The binder covers a patch of strands and loops, rich in tryptophan and other nonpolar side chains, on a molybdenum cofactor oxidoreductase dimerisation domain-containing protein from Bacillus.

Target sequence: MWAVSPNSMIVHPQNGQLIKHEVLDIFGWTWAENPIVSVEVSTDGGENWKEAIVEARKNVEWQKFSFRWLPKSAGEYLIIVRAFDSLGNCQPLTSRRNQVSRAMIFVQNSLDEKNLHPNID

The starting design, a 63-residue minibinder: STESEKKLEKIFDELLKIASKLDKQIIKDAKSEEDANDKVGELFDKFGNLMSEILLDWQKANQ

The predicted pose of the binder on its target:
């Protein structure tokens, strides 16, 4: 018997996005043929993982995940998301089709971290 | 919290309904497990990217 393996997609933040140094809602959607029961988020490129909130499956089978996060400092962060279905299948770190979802983002300080970069948006 | 946010949520709800129906059709029509995984994966990427683009455009329009 076969089943479609877990997938996920970070909808916010987008890869390459410039983010203010404040609480960030990381969210997106995940799906597998069997219900998704857990979603993990790493904000340090896969070194540490924390549990996200994942909504229960409904008539619309894609399930929203969300994770509120306050970055410790300004700088570059690699956000990774991986999903686990009810059969214990997990998104692989480097697989081809259903590998983990990634977003590289850049967190600015608020007003007091003006880098000496001359052209800031 | 605003009329614009509610419109965005409604758009996402409709896209997710379409995606869910397409997933079921793909599985029903699939020739193999590999075929199903390939097609659902592609669908997931397309809808995920579309939702992300819509959100970004909405954010820029509502700044």
């Amino acid at each position: 018997m076969w089943a479609v393996s877990p997938n996920s997609m970070i909808v916010h933040p987008q890869n390459g996005q410039l983010i203010k140094h404040e609480v960030l809602d990381i969210f997106g959607w995940t799906w597998a043929e069997n219900p998704i029961v857990s979603v993990e988020v790493s904000t340090d490129g896969g070194e540490n993982w924390k549990e996200a909130i994942v909504e229960a499956r409904k008539n619309v089978e894609w399930q929203k995940f969300s994770f509120r996060w306050l970055p410790k400092s300004a700088g570059e962060y690699l956000i990774i998301v991986r999903a686990f279905d009810s059969l214990g299948n997990c998104q692989p770190l480097t697989s081809r089709r259903n590998q983990v979802s990634r977003a590289m983002i850049f967190v600015q300080n608020s007003l007091d971290e003006k880098n000496l970069h001359p052209n800031i948006d | 919290s605003t009329e614009s946010e509610k419109k965005l949520e409604k758009i996402f709800d409709e896209l997710l309904k379409i995606a869910s129906k397409l997933d079921k059709q793909i599985i029903k029509d699939a020739k193999s497990e590999e075929d199903a995984n390939d097609k659902v994966g592609e669908l997931f990427d397309k809808f995920g990217n579309l939702m992300s683009e819509i959100l970004l455009d909405w954010q820029k329009a509502n700044q």

Two binder helices lie across this patch. The target's strands present Met9, Val11, His12, Phe27, Trp29 and Trp31, while its loops add Trp2, Val4, Trp62 and Arg97. All structures here are predictions, and effects on binding are computed from them rather than measured. Each round modifies the running best, initially the starting design.

## Round 1: positions 27 and 33

Ile27Ala/Glu33Phe is expected to reduce affinity sharply. Beforehand, binder Ile27 rests against target Val4, Trp31 and Glu33, and the binder's own Glu33 meets target Trp2. The variant cannot be placed reliably, so its contacts are unknown and neither substitution can be singled out.

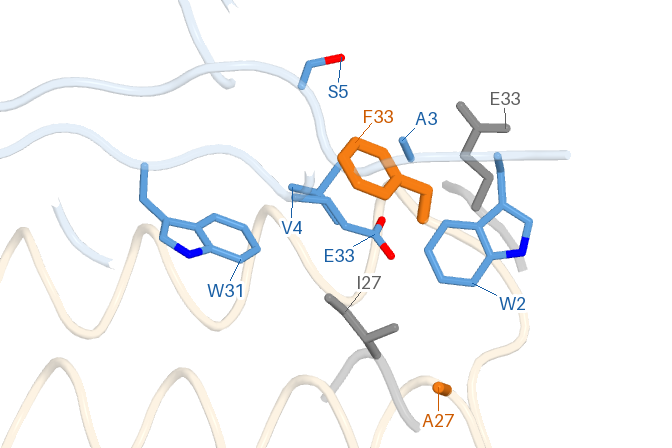
Ile27Ala/Glu33Phe laid onto the earlier design's pose near target Trp2, Val4 and Trp31, with old side chains gray, new ones orange and target residues blue. Only one of the repeated predictions is pictured each time, with dashes for its possible hydrogen bonds; a bond that most other predictions lack is treated as absent in the text.

## Round 2: position 47

Phe47His brings a large drop in predicted affinity. Either ring touches target Trp62, but binder Met51 loses contact with target Val11. Histidine is smaller and more polar, probably a poor match for these nonpolar surroundings.

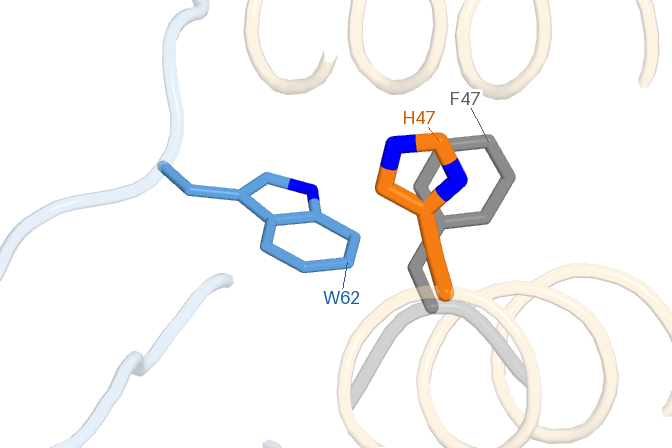
Phe47His beside target Trp62.

## Round 3: positions 36 and 51

With Ala36Ile/Met51Phe, affinity is expected to fall steeply. Binder residue 36 trades target Trp2 for Val4, while Phe51 keeps target Val11 and Trp29 and adds Met9 and Trp62. Binder Ile27 leaves target Glu33. Extra bulk at either site may disturb the fit despite the added contacts.

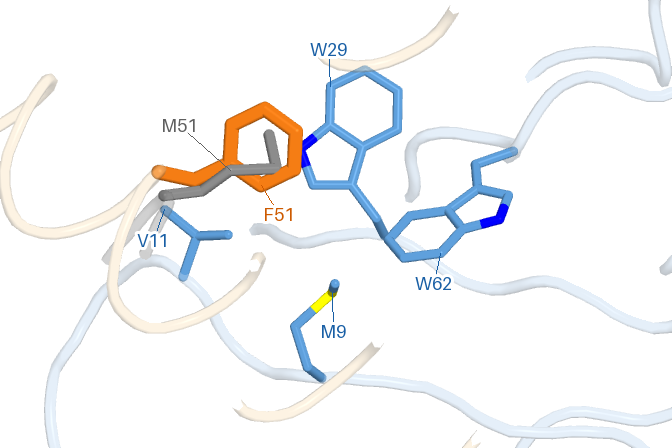
Met51Phe among target Met9, Val11, Trp29 and Trp62.

## Round 4: positions 53 and 55

Glu53Gln/Leu55Tyr is expected to enhance affinity and becomes the running best. Binder residue 53 only grazes target Gln14 in either form, and Tyr55, like leucine, lies against target His12 and Phe27. An aromatic side chain may suit those rings better, though removing the charge at 53 could also contribute.

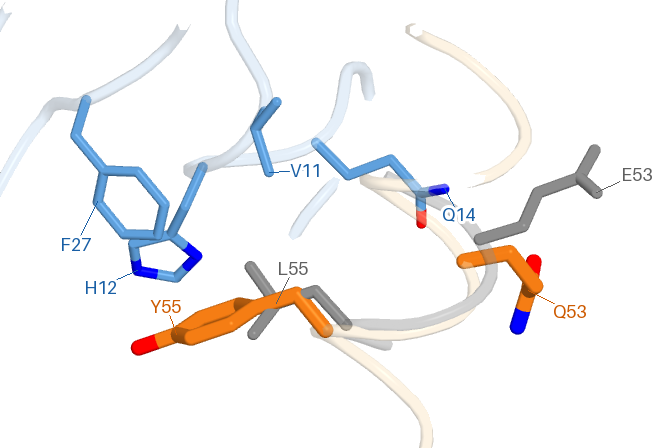
Glu53Gln/Leu55Tyr near target His12, Gln14 and Phe27.

## Round 5: positions 37 and 45

Asn37Glu/Asp45Glu raises predicted affinity, and both substitutions are carried forward. Binder residue 37 exchanges a hydrogen bond to the backbone of target Ser5 for a salt bridge with target Arg96. Binder residue 45 keeps its salt bridge to target Arg97. Longer acidic side chains plausibly suit these arginines, although binder Lys24 loses target Val60 and the binder's Gly41 backbone loses its hydrogen bond to Arg97.

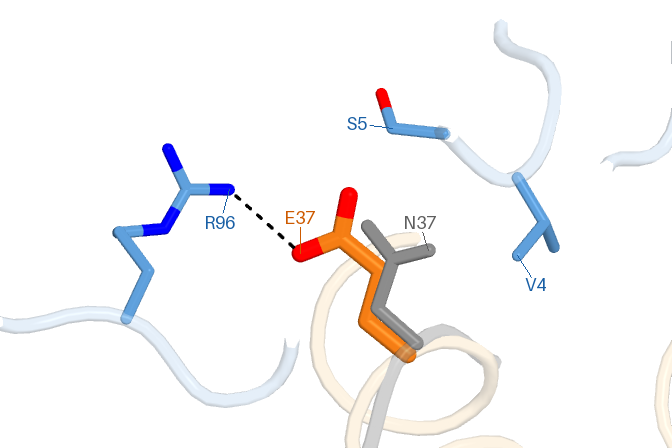
Asn37Glu with target Val4, Ser5 and Arg96.

## Round 6: position 37

Glu37Ser leaves expected affinity about the same, so Glu37 stays. Serine gives up the salt bridge to target Arg96 and merely brushes target Val4 and Arg97. That bridge therefore seems dispensable, a reason not to credit it with the previous gain.

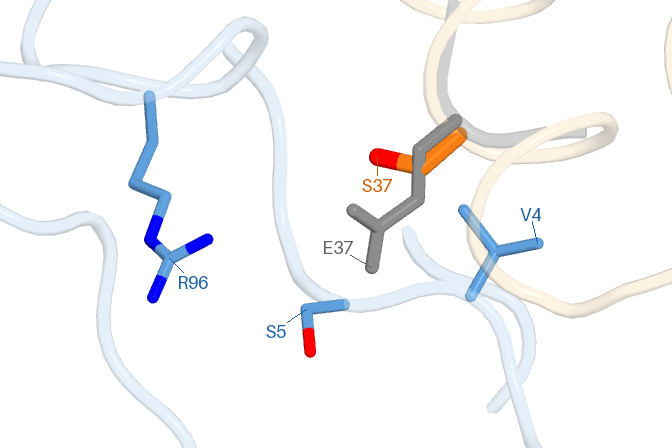
Glu37Ser near target Val4, Ser5 and Arg96.

## Round 7: positions 19 and 38

Ala19Leu/Asp38Thr is expected to reduce affinity greatly. Binder residue 19 still meets target Trp62, and residue 38 still skims target Arg97. Elsewhere, binder Val40 loses target Val4 and Trp31, and Ile27 loses target Glu33. The larger leucine may wedge the surfaces apart, but its effect is not isolated.

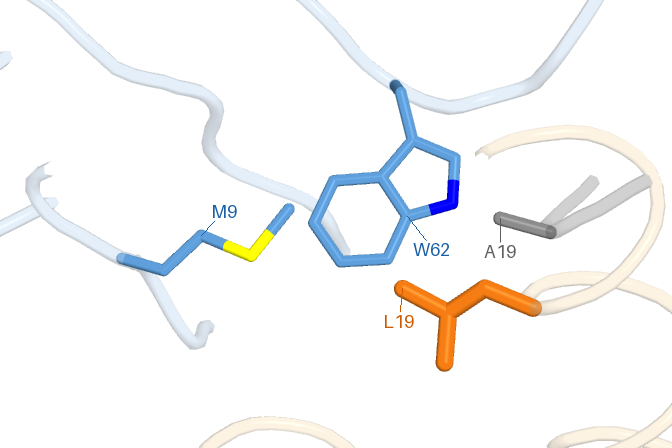
Ala19Leu beside target Met9 and Trp62.

## Round 8: position 44

Predicted affinity declines with Phe44Ile. The phenylalanine spans target Asn7, Ser8, Met9, Thr30, Trp31 and Trp62, whereas isoleucine reaches only Asn7 and Trp62. A short, branched side chain apparently underfills this site. Binder Asp23 also comes near the like charge of target Glu61.

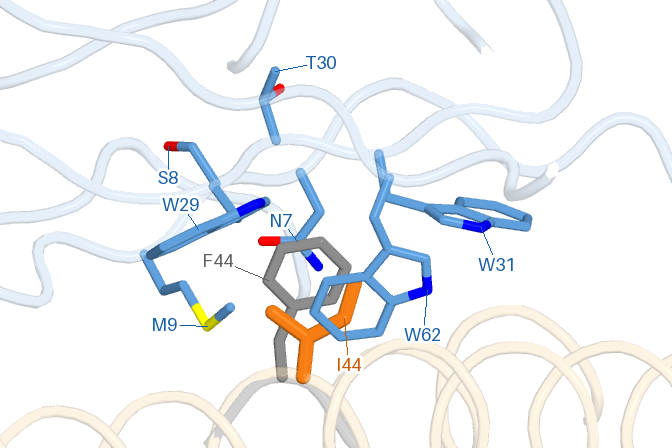
Phe44Ile among target Asn7, Met9, Trp31 and Trp62.

## Round 9: positions 12 and 36

For Phe12Ile/Ala36Leu, a large loss of affinity is expected. Binder residue 12 stays on target Trp29, and Leu36 adds target Val4 to its Trp2 contact. Packing changes elsewhere too, with binder Val40 leaving target Trp31. As in round 3, enlarging Ala36 may cause crowding, but a second substitution again clouds the reading.

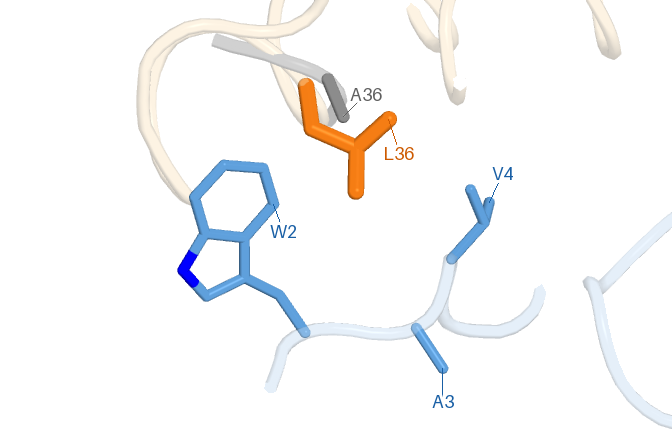
Ala36Leu against target Trp2, Ala3 and Val4.

## Round 10: positions 44 and 55

Phe44His/Tyr55His strongly reduces predicted affinity. Binder His44 hydrogen-bonds to target Asn7 and retains Trp31 and Trp62, but gives up Ser8, Met9 and Thr30. Binder His55 keeps tyrosine's partners, target His12 and Phe27. The new bond seemingly cannot make up for smaller, more polar rings.

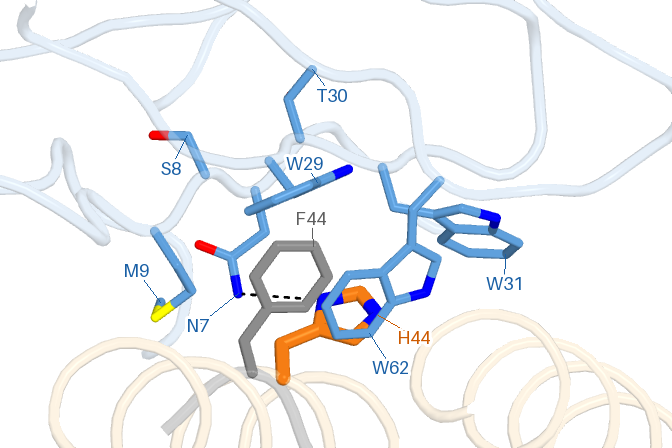
Phe44His with target Asn7, Met9, Trp31 and Trp62.

## Round 11: positions 44 and 52

Phe44Tyr/Ser52Tyr is expected to reduce affinity severely, and the binder shifts on the target. Tyr44 keeps target Trp31 and Trp62 but leaves Asn7, Ser8, Met9 and Thr30 for Val4. Binder Tyr52 hydrogen-bonds to target Gln14, replacing serine's bond to the Val11 backbone. Either enlargement could be displacing the binder.

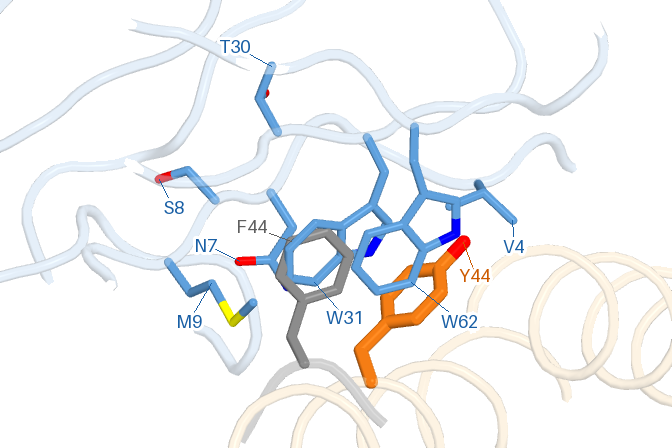
Phe44Tyr near target Val4, Met9, Trp31 and Trp62.

## Round 12: positions 20 and 27

Ser20Glu/Ile27Tyr makes little difference to predicted affinity and is not kept. Binder Glu20 retains target Val60 and hydrogen-bonds to the Glu61 backbone, but approaches that residue's negative charge. Binder Tyr27 trades target Trp31 for Trp2 and Val4, bonding to the Trp2 backbone. Gains and costs may cancel.

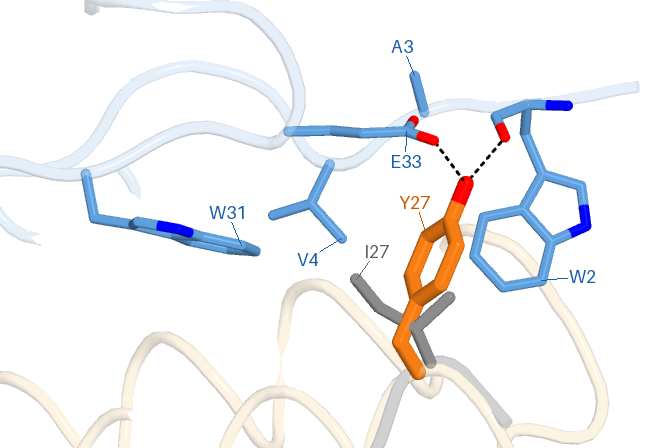
Ile27Tyr among target Trp2, Val4, Trp31 and Glu33.

## Round 13: positions 24 and 52

With Lys24His/Ser52Tyr, much weaker binding is expected. Binder His24 rests on target Val60, where lysine hardly reached Glu61. Binder Tyr52 touches target Val11 and Gln14 but lacks serine's backbone hydrogen bond. Both Tyr52 variants lose this bond, suggesting that it matters, although neither tests the substitution alone.

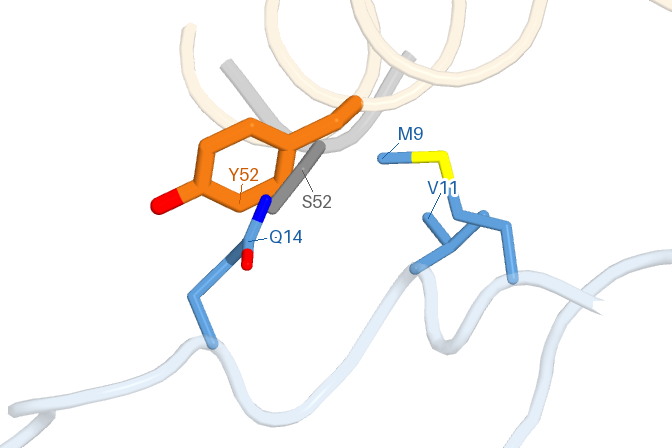
Ser52Tyr beside target Met9, Val11 and Gln14.

## Round 14: position 12

Phe12His is expected to reduce affinity. Both binder side chains lie against target Trp29, so the contacts do not explain the loss. The more polar ring may simply be a poorer cover for tryptophan.

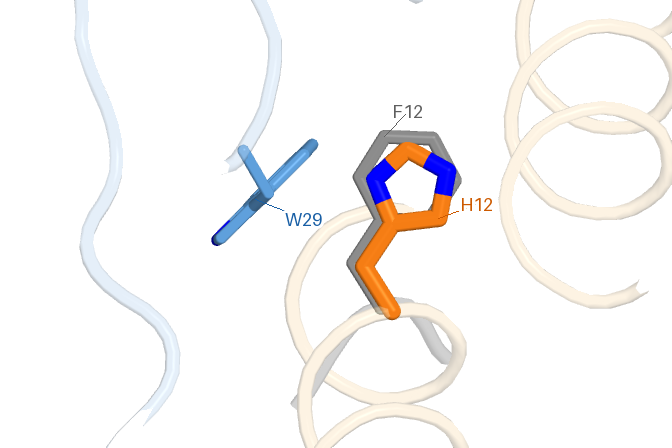
Binder Phe12His against target Trp29.

## Round 15: position 23

Asp23Ile enhances predicted affinity and joins the running best. Aspartate touches target Trp31 and hydrogen-bonds to Trp62, while isoleucine lies against both rings. Trp62 now bonds to binder Ser20 and the Leu16 backbone, and binder Glu37 bonds to target Ser5, although Ile27 loses target Trp31 and Glu33. The likely benefit is removing a charge from beside the tryptophans while Trp62 finds other polar partners.

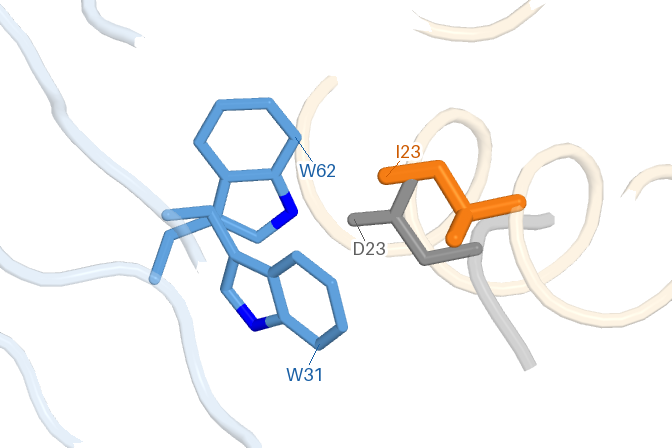
Asp23Ile with target Trp31 and Trp62.

## Round 16: positions 16 and 42

Leu16Gln/Glu42Arg lowers expected affinity and is set aside. Binder Gln16 still meets target Trp29 and Trp62, but the hydrogen bonds from its backbone and from binder Ser20 to Trp62 disappear. Binder residue 42 goes from grazing target Arg97 to having no consistent partner. A polar amide among tryptophans, or a positive charge near arginine, could be responsible.

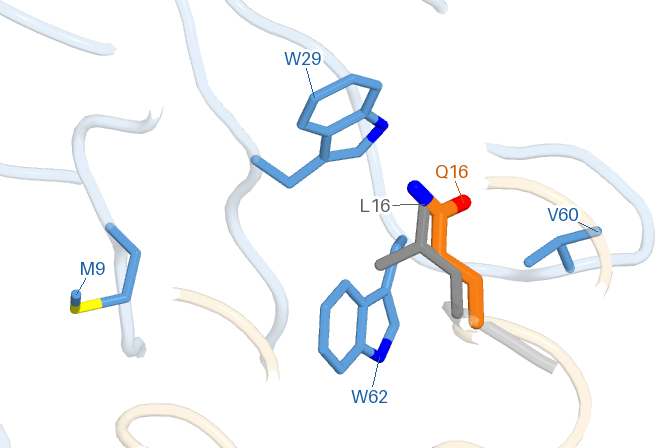
Leu16Gln near target Met9, Trp29, Val60 and Trp62.

## What the target favors

The overall best, from round 15, carries Asp23Ile/Asn37Glu/Asp45Glu/Glu53Gln/Leu55Tyr. Its interface is modelled with confidence, and it is expected to bind far more strongly than the starting design.

Its sequence: STESEKKLEKIFDELLKIASKLIKQIIKDAKSEEDAEDKVGELFEKFGNLMSQIYLDWQKANQ

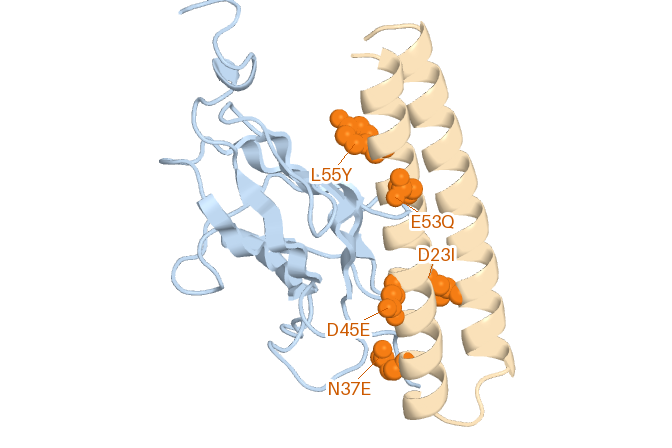
The whole final complex, with the target pale blue, the binder pale orange and side chains that differ from the start as orange spheres.

The predictions favor a nonpolar binder face over target Met9, Trp29, Trp31 and Trp62. Single substitutions give the clearest evidence: phenylalanine is preferred to isoleucine at binder position 44 and to histidine at 12 and 47, and isoleucine is preferred to aspartate at 23.

Paired substitutions suggest, less firmly, keeping the binder's Leu16, Ile27 and Met51 for packing, small alanines at 19 and 36, and Ser52 for its bond to the target's Val11 backbone. They also support Tyr55 against target His12 and Phe27, Gln53 by target Gln14, and Glu45 toward target Arg97. Binder position 37 accepts either glutamate or serine.

The changes to avoid, by these predictions, are polar replacements for nonpolar residues facing the tryptophans and added bulk at binder positions 19, 36 and 52. A new contact or hydrogen bond is no guarantee of improvement when the surrounding fit changes with it.